# Fitting an antibody to a patchwork of polar and greasy surface

Covering a protein surface means stripping water from it. That suits hydrocarbon, but it is costly for charges and backbone amides unless they find new partners. This site, on a glutathione S-transferase N-terminal domain-containing protein, mixes both kinds of chemistry across helices, strands and loops.

The target: MSDPAITLYRLQACPFCERVVRKLDAYDLDYRSRFVEPLHSKRNVVKRVSGKRTVPAIVDENTGVTMTESANIVQYLDATYGEGS

The starting antibody Fv: VH: EVKLQQSGAELARPGTSVKLSCKASGYTFDFDTIQWIKQRPGQGLEWIGAVSLNTGKARFSQKFKGKATLTADKSSSTAYMQLSSLSSEDSAVYFCARLDIKVQGGVLLSKLYWGQGTSVTVSA VL: DIVMTQSQKFMSTSIGDRVSITCKASQNGAYHYAWYQQKPGQSPKLLIYSDNKRHTGVPDRFIGSESGTDFTLTISNMQSEDLADYFCQQWYRIRLAFGAGTKLELK

Predicted structure:
Amino acid sequence: MSDPAITLYRLQACPFCERVVRKLDAYDLDYRSRFVEPLHSKRNVVKRVSGKRTVPAIVDENTGVTMTESANIVQYLDATYGEGS
Amino acid sequence: EVKLQQSGAELARPGTSVKLSCKASGYTFDFDTIQWIKQRPGQGLEWIGAVSLNTGKARFSQKFKGKATLTADKSSSTAYMQLSSLSSEDSAVYFCARLDIKVQGGVLLSKLYWGQGTSVTVSA
Amino acid sequence: DIVMTQSQKFMSTSIGDRVSITCKASQNGAYHYAWYQQKPGQSPKLLIYSDNKRHTGVPDRFIGSESGTDFTLTISNMQSEDLADYFCQQWYRIRLAFGAGTKLELK
Repeated sequence: MSDPAITLYRLQACPFCERVVRKLDAYDLDYRSRFVEPLHSKRNVVKRVSGKRTVPAIVDENTGVTMTESANIVQYLDATYGEGS
Repeated sequence: EVKLQQSGAELARPGTSVKLSCKASGYTFDFDTIQWIKQRPGQGLEWIGAVSLNTGKARFSQKFKGKATLTADKSSSTAYMQLSSLSSEDSAVYFCARLDIKVQGGVLLSKLYWGQGTSVTVSA
Repeated sequence: DIVMTQSQKFMSTSIGDRVSITCKASQNGAYHYAWYQQKPGQSPKLLIYSDNKRHTGVPDRFIGSESGTDFTLTISNMQSEDLADYFCQQWYRIRLAFGAGTKLELK
């Protein structure tokens, strides 16, 4: 079993994160969730990866893309993996 | 500013292999992916595949599966392409390139930044 | 699976002319269309990205446009330094696709 090419940095019960999860599931994409610290100031891993402590954040190693903001991530997933292909 | 420096020209005999390199320097993100592109003289550009500098995982166009092998050395920020079983059809310039993708104002922006190219000549 | 077709391999033109180079995609894809200029012995240089945005330092005479699957690069006042090969490119489902190229020549 190889590691998924896609990593989603997220919080439990986060509606913005769930929008991204629904897209990943809809496209049947293999991904790993990494849950961040609830306290914003302690989110050092996602800060190192994306430059921001916000979630959701995605890393897609298929493309080399790192992206924040759920609306941007959804648009990226639609354009890259969606049926508009 | 990210620069891609490719290895020097190769002269090879049919049936042999060559290994080309593409070193990324300057500021690079941990998850950069290096694209490889073939151009025969007077011809268009053909995408070969891509390799992650972070993980070494590679993707290939169907045409180049079995012809090209892509690897990466994360510590040196260098991508490699090996071409096997060389024939005259493999004589070309081979470019590496970095694909930069962003979303801005709801629009996907993509840009390729190219290395200088490596000439491979296959002759008897 | 996407094919990018540049139907004219060569175009003859004169200094000062308006020149349009066309590229047709076999299907609608993502919004990652670009145009590159390539001179002999050089790597391609980005001119237009995201359909119609000029890359930094590209003169205003280079205009990108699109209509469905038809993509056009227009040079509104052709200069001698614009004599080159021009390639269209699309990013499509994690794959790159290129047109075969159009070479601008003087009449």

All structures and binding changes here are computed rather than measured. Numbering runs sequentially along each chain; antibody residues carry VH or VL, and unprefixed residues belong to the target. Each round is compared with the incumbent, the best design so far.

## Round 1: VH D32Q

Consider VH D32Q, which is predicted to improve binding. In CDR-H1, VH Asp32 has no stable contact, and the glutamine only grazes Gly64. Elsewhere, VH Val103 gains packing against Gln75. Removing a negative charge may suit a site containing Glu61, but the contacts offer little explanation. The swap is kept.

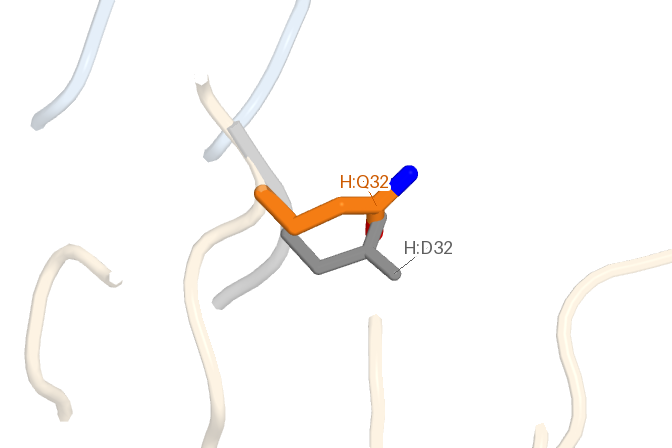
VH D32Q, with the old side chain gray and the new one orange; target residues, blue in the close-ups, are too distant to draw here. Here and below, any dashes link polar atoms that lie close in one sampled model; the text counts only contacts that most of the models share.

## Round 2: VL Y31Q, W91Y and R93Y

In the variant with VL Y31Q, W91Y and R93Y, predicted recognition of the target is poorer. VL Gln31 gives up the tyrosine's packing on Ala79 and merely brushes Ser85. In CDR-L3, VL Tyr91 rests on Thr80, where tryptophan rested on Thr63. VL Tyr93 packs against Tyr81 and makes a backbone hydrogen bond with Thr80, but the arginine's salt bridge to Glu83 is gone.

VH Thr33 also loses its packing on Thr63, and VH Thr55 its bond to Glu61. Any of these losses could matter. The incumbent stays.

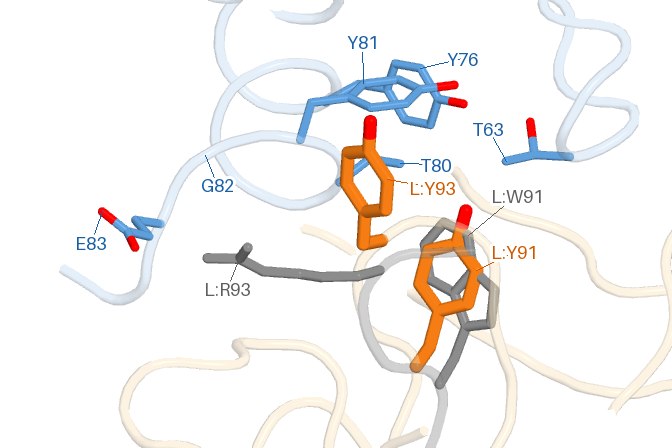
VL R93Y and W91Y, with target Thr63, Tyr76, Thr80, Tyr81 and Glu83.

## Round 3: VH K57R with VL W91L and I94G

The thing to know about VH K57R with VL W91L and I94G is that the trio strengthens the modelled interaction. In CDR-H2, VH Lys57 bonds to the Asp3 backbone; arginine's broader head also bonds to the Pro4 backbone, and the side chain packs on Ala5.

Both CDR-L3 residues shrink, trading packing on Asn62, Thr63 and Tyr81 for glancing contact. Meanwhile VH Ser52, VH Arg59 and VH Leu99 settle against Glu61, Asn62 and Thr63 respectively, though VH Asn54 loses its bond to Glu61. Less VL bulk may let VH sit closer. All three swaps carry forward, with the credit undivided.

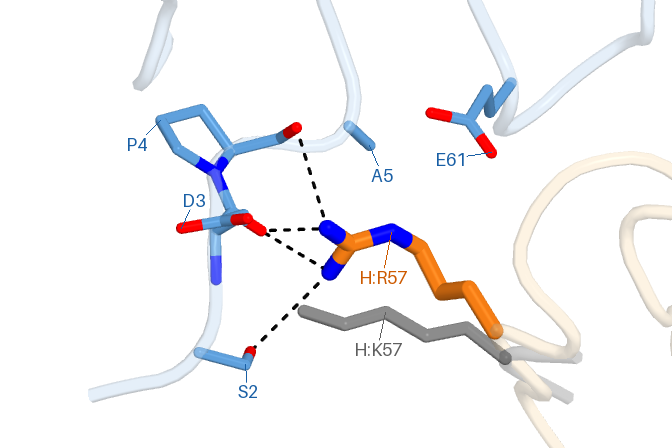
VH K57R, with target Ser2, Asp3, Pro4, Ala5 and Glu61.

## Round 4: VH V107T

The VH V107T variant is predicted to bind less avidly than the incumbent. In CDR-H3, valine skims Gln75, while the similarly shaped threonine has no lasting contact. Despite some new packing elsewhere, VH Arg59 loses a hydrogen bond to Asn62, and VL Asn28 one to Gly84. The effect may be indirect, through loop shape. Valine stays.

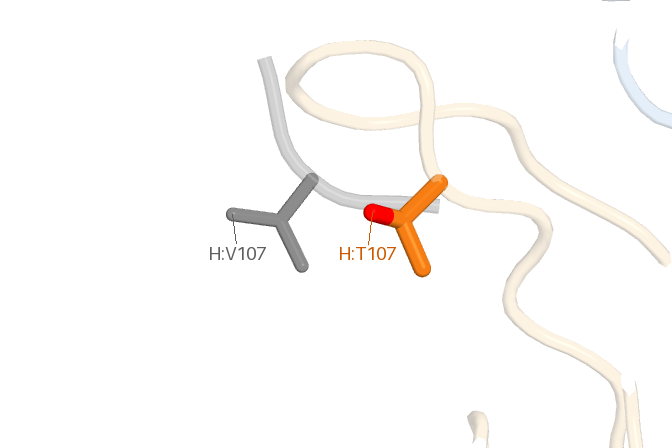
VH V107T, with the old binder laid onto the new pose and no target residue near enough to draw.

## Round 5: VH R59Y with VL G29N and Y31R

Under VH R59Y with VL G29N and Y31R, computed affinity hardly moves. VH Tyr59 preserves the arginine's packing and backbone bond at Asn62, but not its side-chain bond. In CDR-L1, VL Asn29 loses the glycine's backbone bond to Gly84, and VL Arg31 only brushes Ala79, where tyrosine packed. These contacts may be dispensable, or the effects may cancel. Nothing is kept.

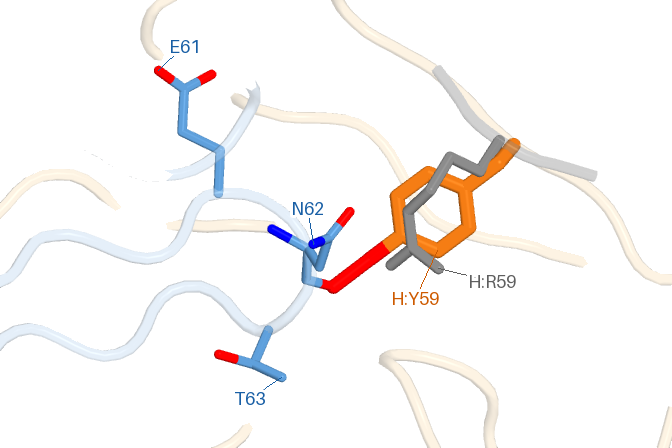
VH R59Y, with target Glu61, Asn62 and Thr63.

## Round 6: VH T33V

Introducing VH T33V increases predicted affinity. The CDR-H1 threonine packs on Thr63 and hydrogen-bonds to the backbones of Glu61 and Gly64. Valine, with a methyl in place of the hydroxyl, gives up those bonds and packs against all three residues. VL Tyr92 also gains contacts along Thr80 to Gly82.

A buried hydroxyl must repay the cost of leaving water, and here a snug nonpolar fit appears to be worth more. Valine joins the incumbent.

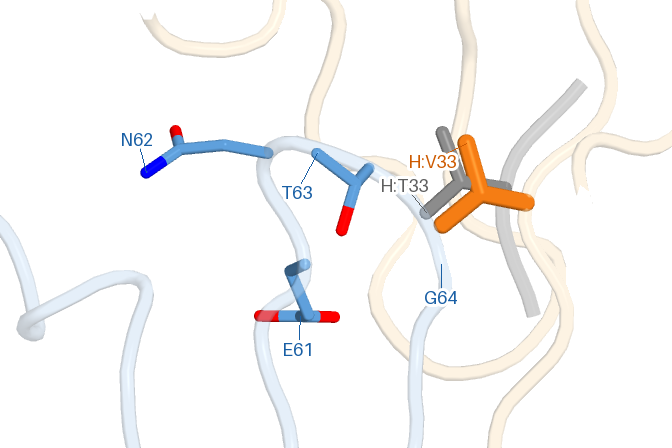
VH T33V, with target Glu61, Asn62, Thr63 and Gly64.

## Round 7: VH T55S

Consider VH T55S, which is expected to leave binding about the same. Serine keeps this CDR-H2 position's hydrogen bond to Glu61 but loses the threonine's packing. VH Asn54 gains a bond to Glu61 as VH Arg57 loses a salt bridge to it, so the carboxylate seems able to exchange partners. Threonine stays.

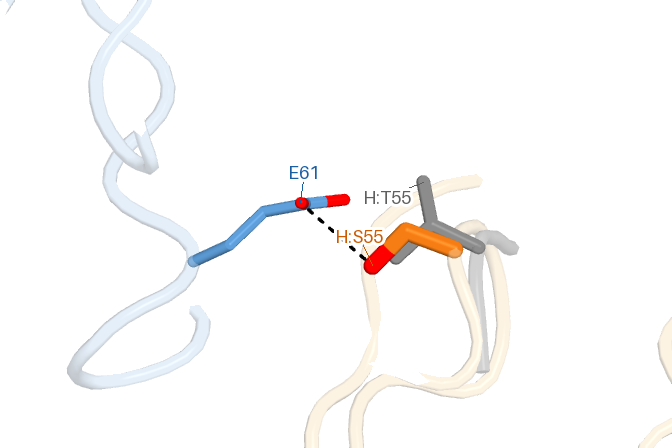
VH T55S, with target Glu61.

## Round 8: VH D30E and K102T

In the VH D30E and K102T variant, modelled recognition is better. VH Asp30 in CDR-H1 only packs against the helical Arg48, while glutamate, a methylene longer, forms a salt bridge. In CDR-H3, VH Lys102 grazes Met67 and the threonine makes no consistent contact. VH Phe29 gains packing on Thr66. The salt bridge is a plausible cause, but neither swap is tested alone. Both are kept.

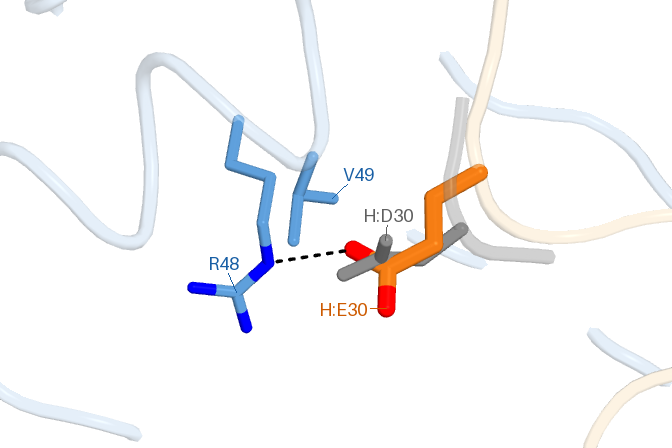
VH D30E, with target Arg48 and Val49.

## Round 9: VH I101K

The thing to know about VH I101K is that it greatly weakens the predicted interaction. The CDR-H3 isoleucine packs on Val65 in a strand and Tyr76 in a helix; lysine retains only Val65. VH Leu108 also loses Gln75, and VL His32 loses Thr80. A charge probably fits badly on this greasy patch, which branched hydrocarbon covers well. Isoleucine stays.

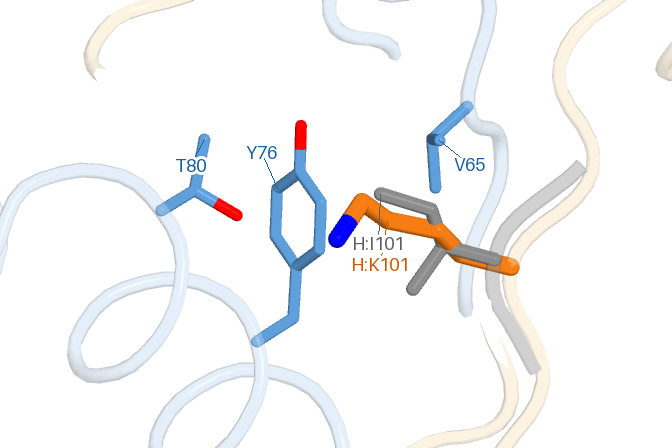
VH I101K, with target Val65, Tyr76 and Thr80.

## Round 10: VL Y31R

The VL Y31R variant is predicted to bind about as well as the incumbent. Tried alone this time, arginine packs on Ala79 and makes a backbone hydrogen bond with it, where tyrosine now makes only slight contact. Extra contacts need not bring a net gain, perhaps because they displace water that served equally well. Tyrosine stays.

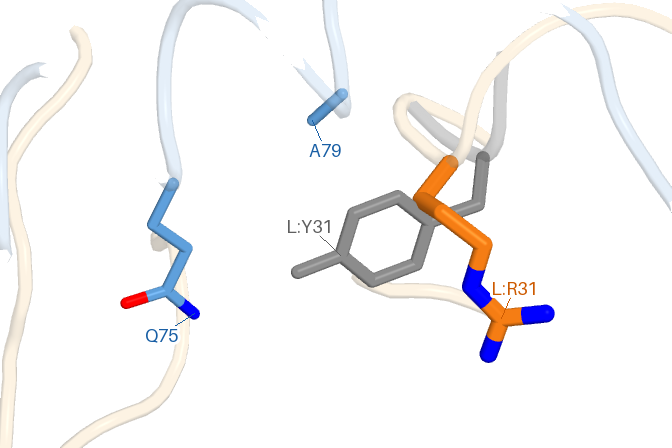
VL Y31R, with target Gln75 and Ala79.

## Round 11: VH L99Y, V103K and G106A

Under VH L99Y, V103K and G106A, computed affinity falls sharply. In the incumbent's CDR-H3, VH Leu99 packs on Thr63, VH Val103 packs on Asn72, and the VH Gly106 backbone bonds to Gln75. The variant yields no reliable pose, so its contacts cannot be read. Added bulk, added charge or lost glycine flexibility could each be responsible. All three swaps are dropped.

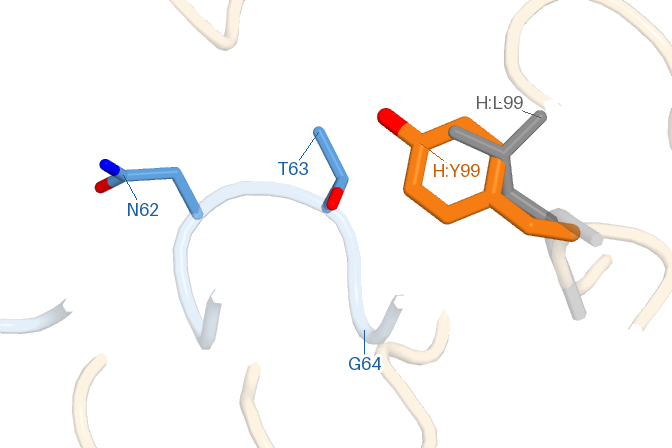
VH L99Y, with the variant laid onto the earlier design's pose beside target Asn62, Thr63 and Gly64.

## Round 12: VL Y92K

Introducing VL Y92K leaves predicted affinity essentially unchanged. The CDR-L3 tyrosine lies against Thr80, Tyr81 and Gly82, while lysine only skims Thr80, Gly82 and Glu83. VL Arg93 loses its bond to the Tyr81 backbone. Attraction to Glu83 might compensate, though no salt bridge appears. The incumbent stands.

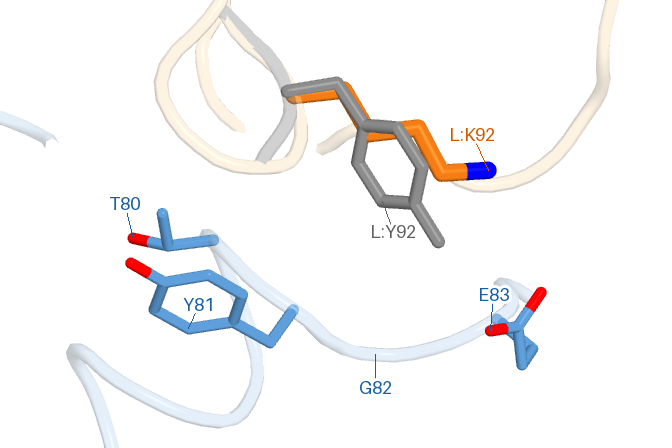
VL Y92K, with target Thr80, Tyr81, Gly82 and Glu83.

## Round 13: VL Y31K

Consider VL Y31K, which leaves modelled binding roughly where it is. Like arginine, lysine replaces the tyrosine's light touch on Ala79 with packing and a backbone bond. That bond needs no particular side chain, and this position seems tolerant of both aromatic and basic residues. The swap is not kept.

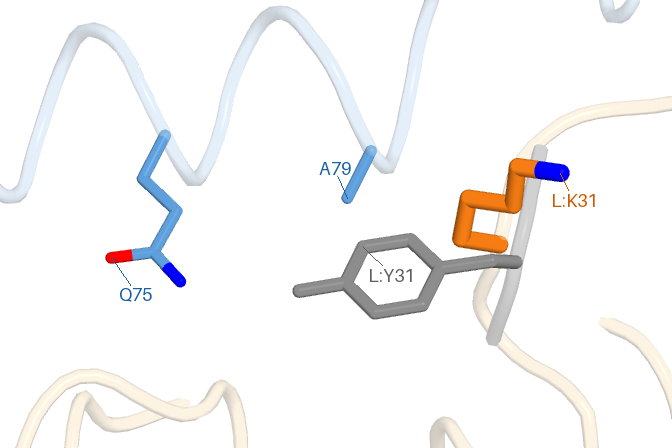
VL Y31K, with target Gln75 and Ala79.

## Round 14: VL A30H

In the VL A30H variant, predicted recognition is about the same. The CDR-L1 alanine packs on Ala79 and Thr80, whereas histidine loosely brushes Asp78, Ala79, Glu83 and Gly84. This edge of the site apparently has room for a ring without rewarding it. Alanine stays.

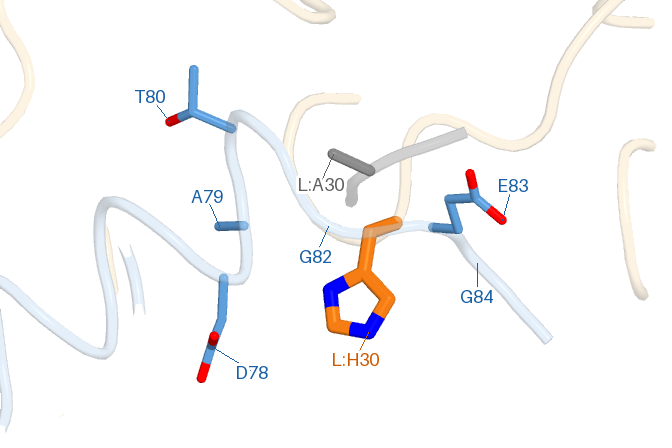
VL A30H, with target Asp78, Ala79, Thr80, Glu83 and Gly84.

## Round 15: VL G94Q

The thing to know about VL G94Q is that it severely weakens the computed interaction. Glycine sits lightly beside Asn62, Thr63 and Thr80. Glutamine packs on Tyr81, as the original isoleucine did, but VH Phe29 loses Thr66, and VH Val33 and VH Ser52 lose Glu61. New bonds from VH Asn54 and VH Arg59 do not make up for it. A side chain here may wedge VH out of its closer fit. Glycine stays.

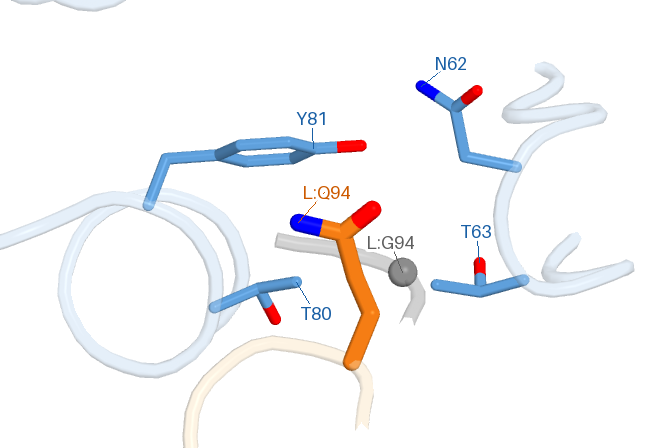
VL G94Q, with target Asn62, Thr63, Thr80 and Tyr81.

## Round 16: VH R57K

The VH R57K variant is predicted to bind less avidly than the incumbent. Lysine keeps the bond to the Asp3 backbone but loses packing on Ala5, while VH Phe29 leaves Ser50 and VH Thr55 stops packing on Glu61. This reversal isolates one swap from round 3 and suggests that arginine's flat guanidinium offers something beyond charge. Arginine stays.

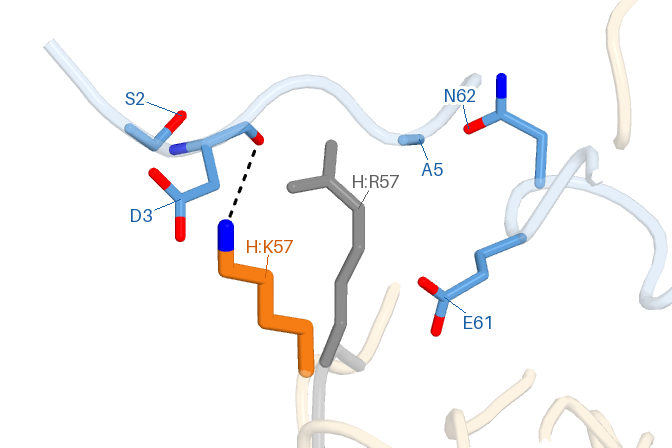
VH R57K, with target Ser2, Asp3, Ala5, Glu61 and Asn62.

## What this target wants

The best design is the incumbent from round 8, carrying VH D30E, D32Q, T33V, K57R and K102T with VL W91L and I94G. It is predicted to bind far better than the start, with a confidently modelled interface.

Its sequence: VH: EVKLQQSGAELARPGTSVKLSCKASGYTFEFQVIQWIKQRPGQGLEWIGAVSLNTGRARFSQKFKGKATLTADKSSSTAYMQLSSLSSEDSAVYFCARLDITVQGGVLLSKLYWGQGTSVTVSA VL: DIVMTQSQKFMSTSIGDRVSITCKASQNGAYHYAWYQQKPGQSPKLLIYSDNKRHTGVPDRFIGSESGTDFTLTISNMQSEDLADYFCQQLYRGRLAFGAGTKLELK

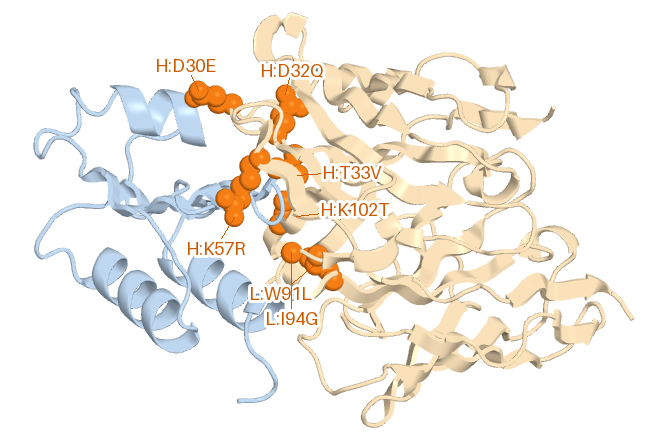
The final complex, with the target pale blue, the binder pale orange and side chains that differ from the start as orange spheres.

The predictions favor a nonpolar core, with VH Ile101 on Val65 and Tyr76, and VH Val33 against Glu61, Thr63 and Gly64. VH Phe31 on Val49 and Val59, and VH Leu108 on Gln75 and Tyr76, extend that packing, though neither is varied here.

Around the core, they favor hydroxyls near Glu61, arginine at VH 57 for the target's N-terminus, neutral glutamine at VH 32 and, less certainly, glutamate at VH 30 reaching Arg48. VL 94 does best as glycine, while VL 30, 31 and 92 tolerate the alternatives tried alone.

The predictions argue against charge at VH 101, glutamine's bulk at VL 94, threonine at VH 107, and the combined enlargement of VH 99, 103 and 106.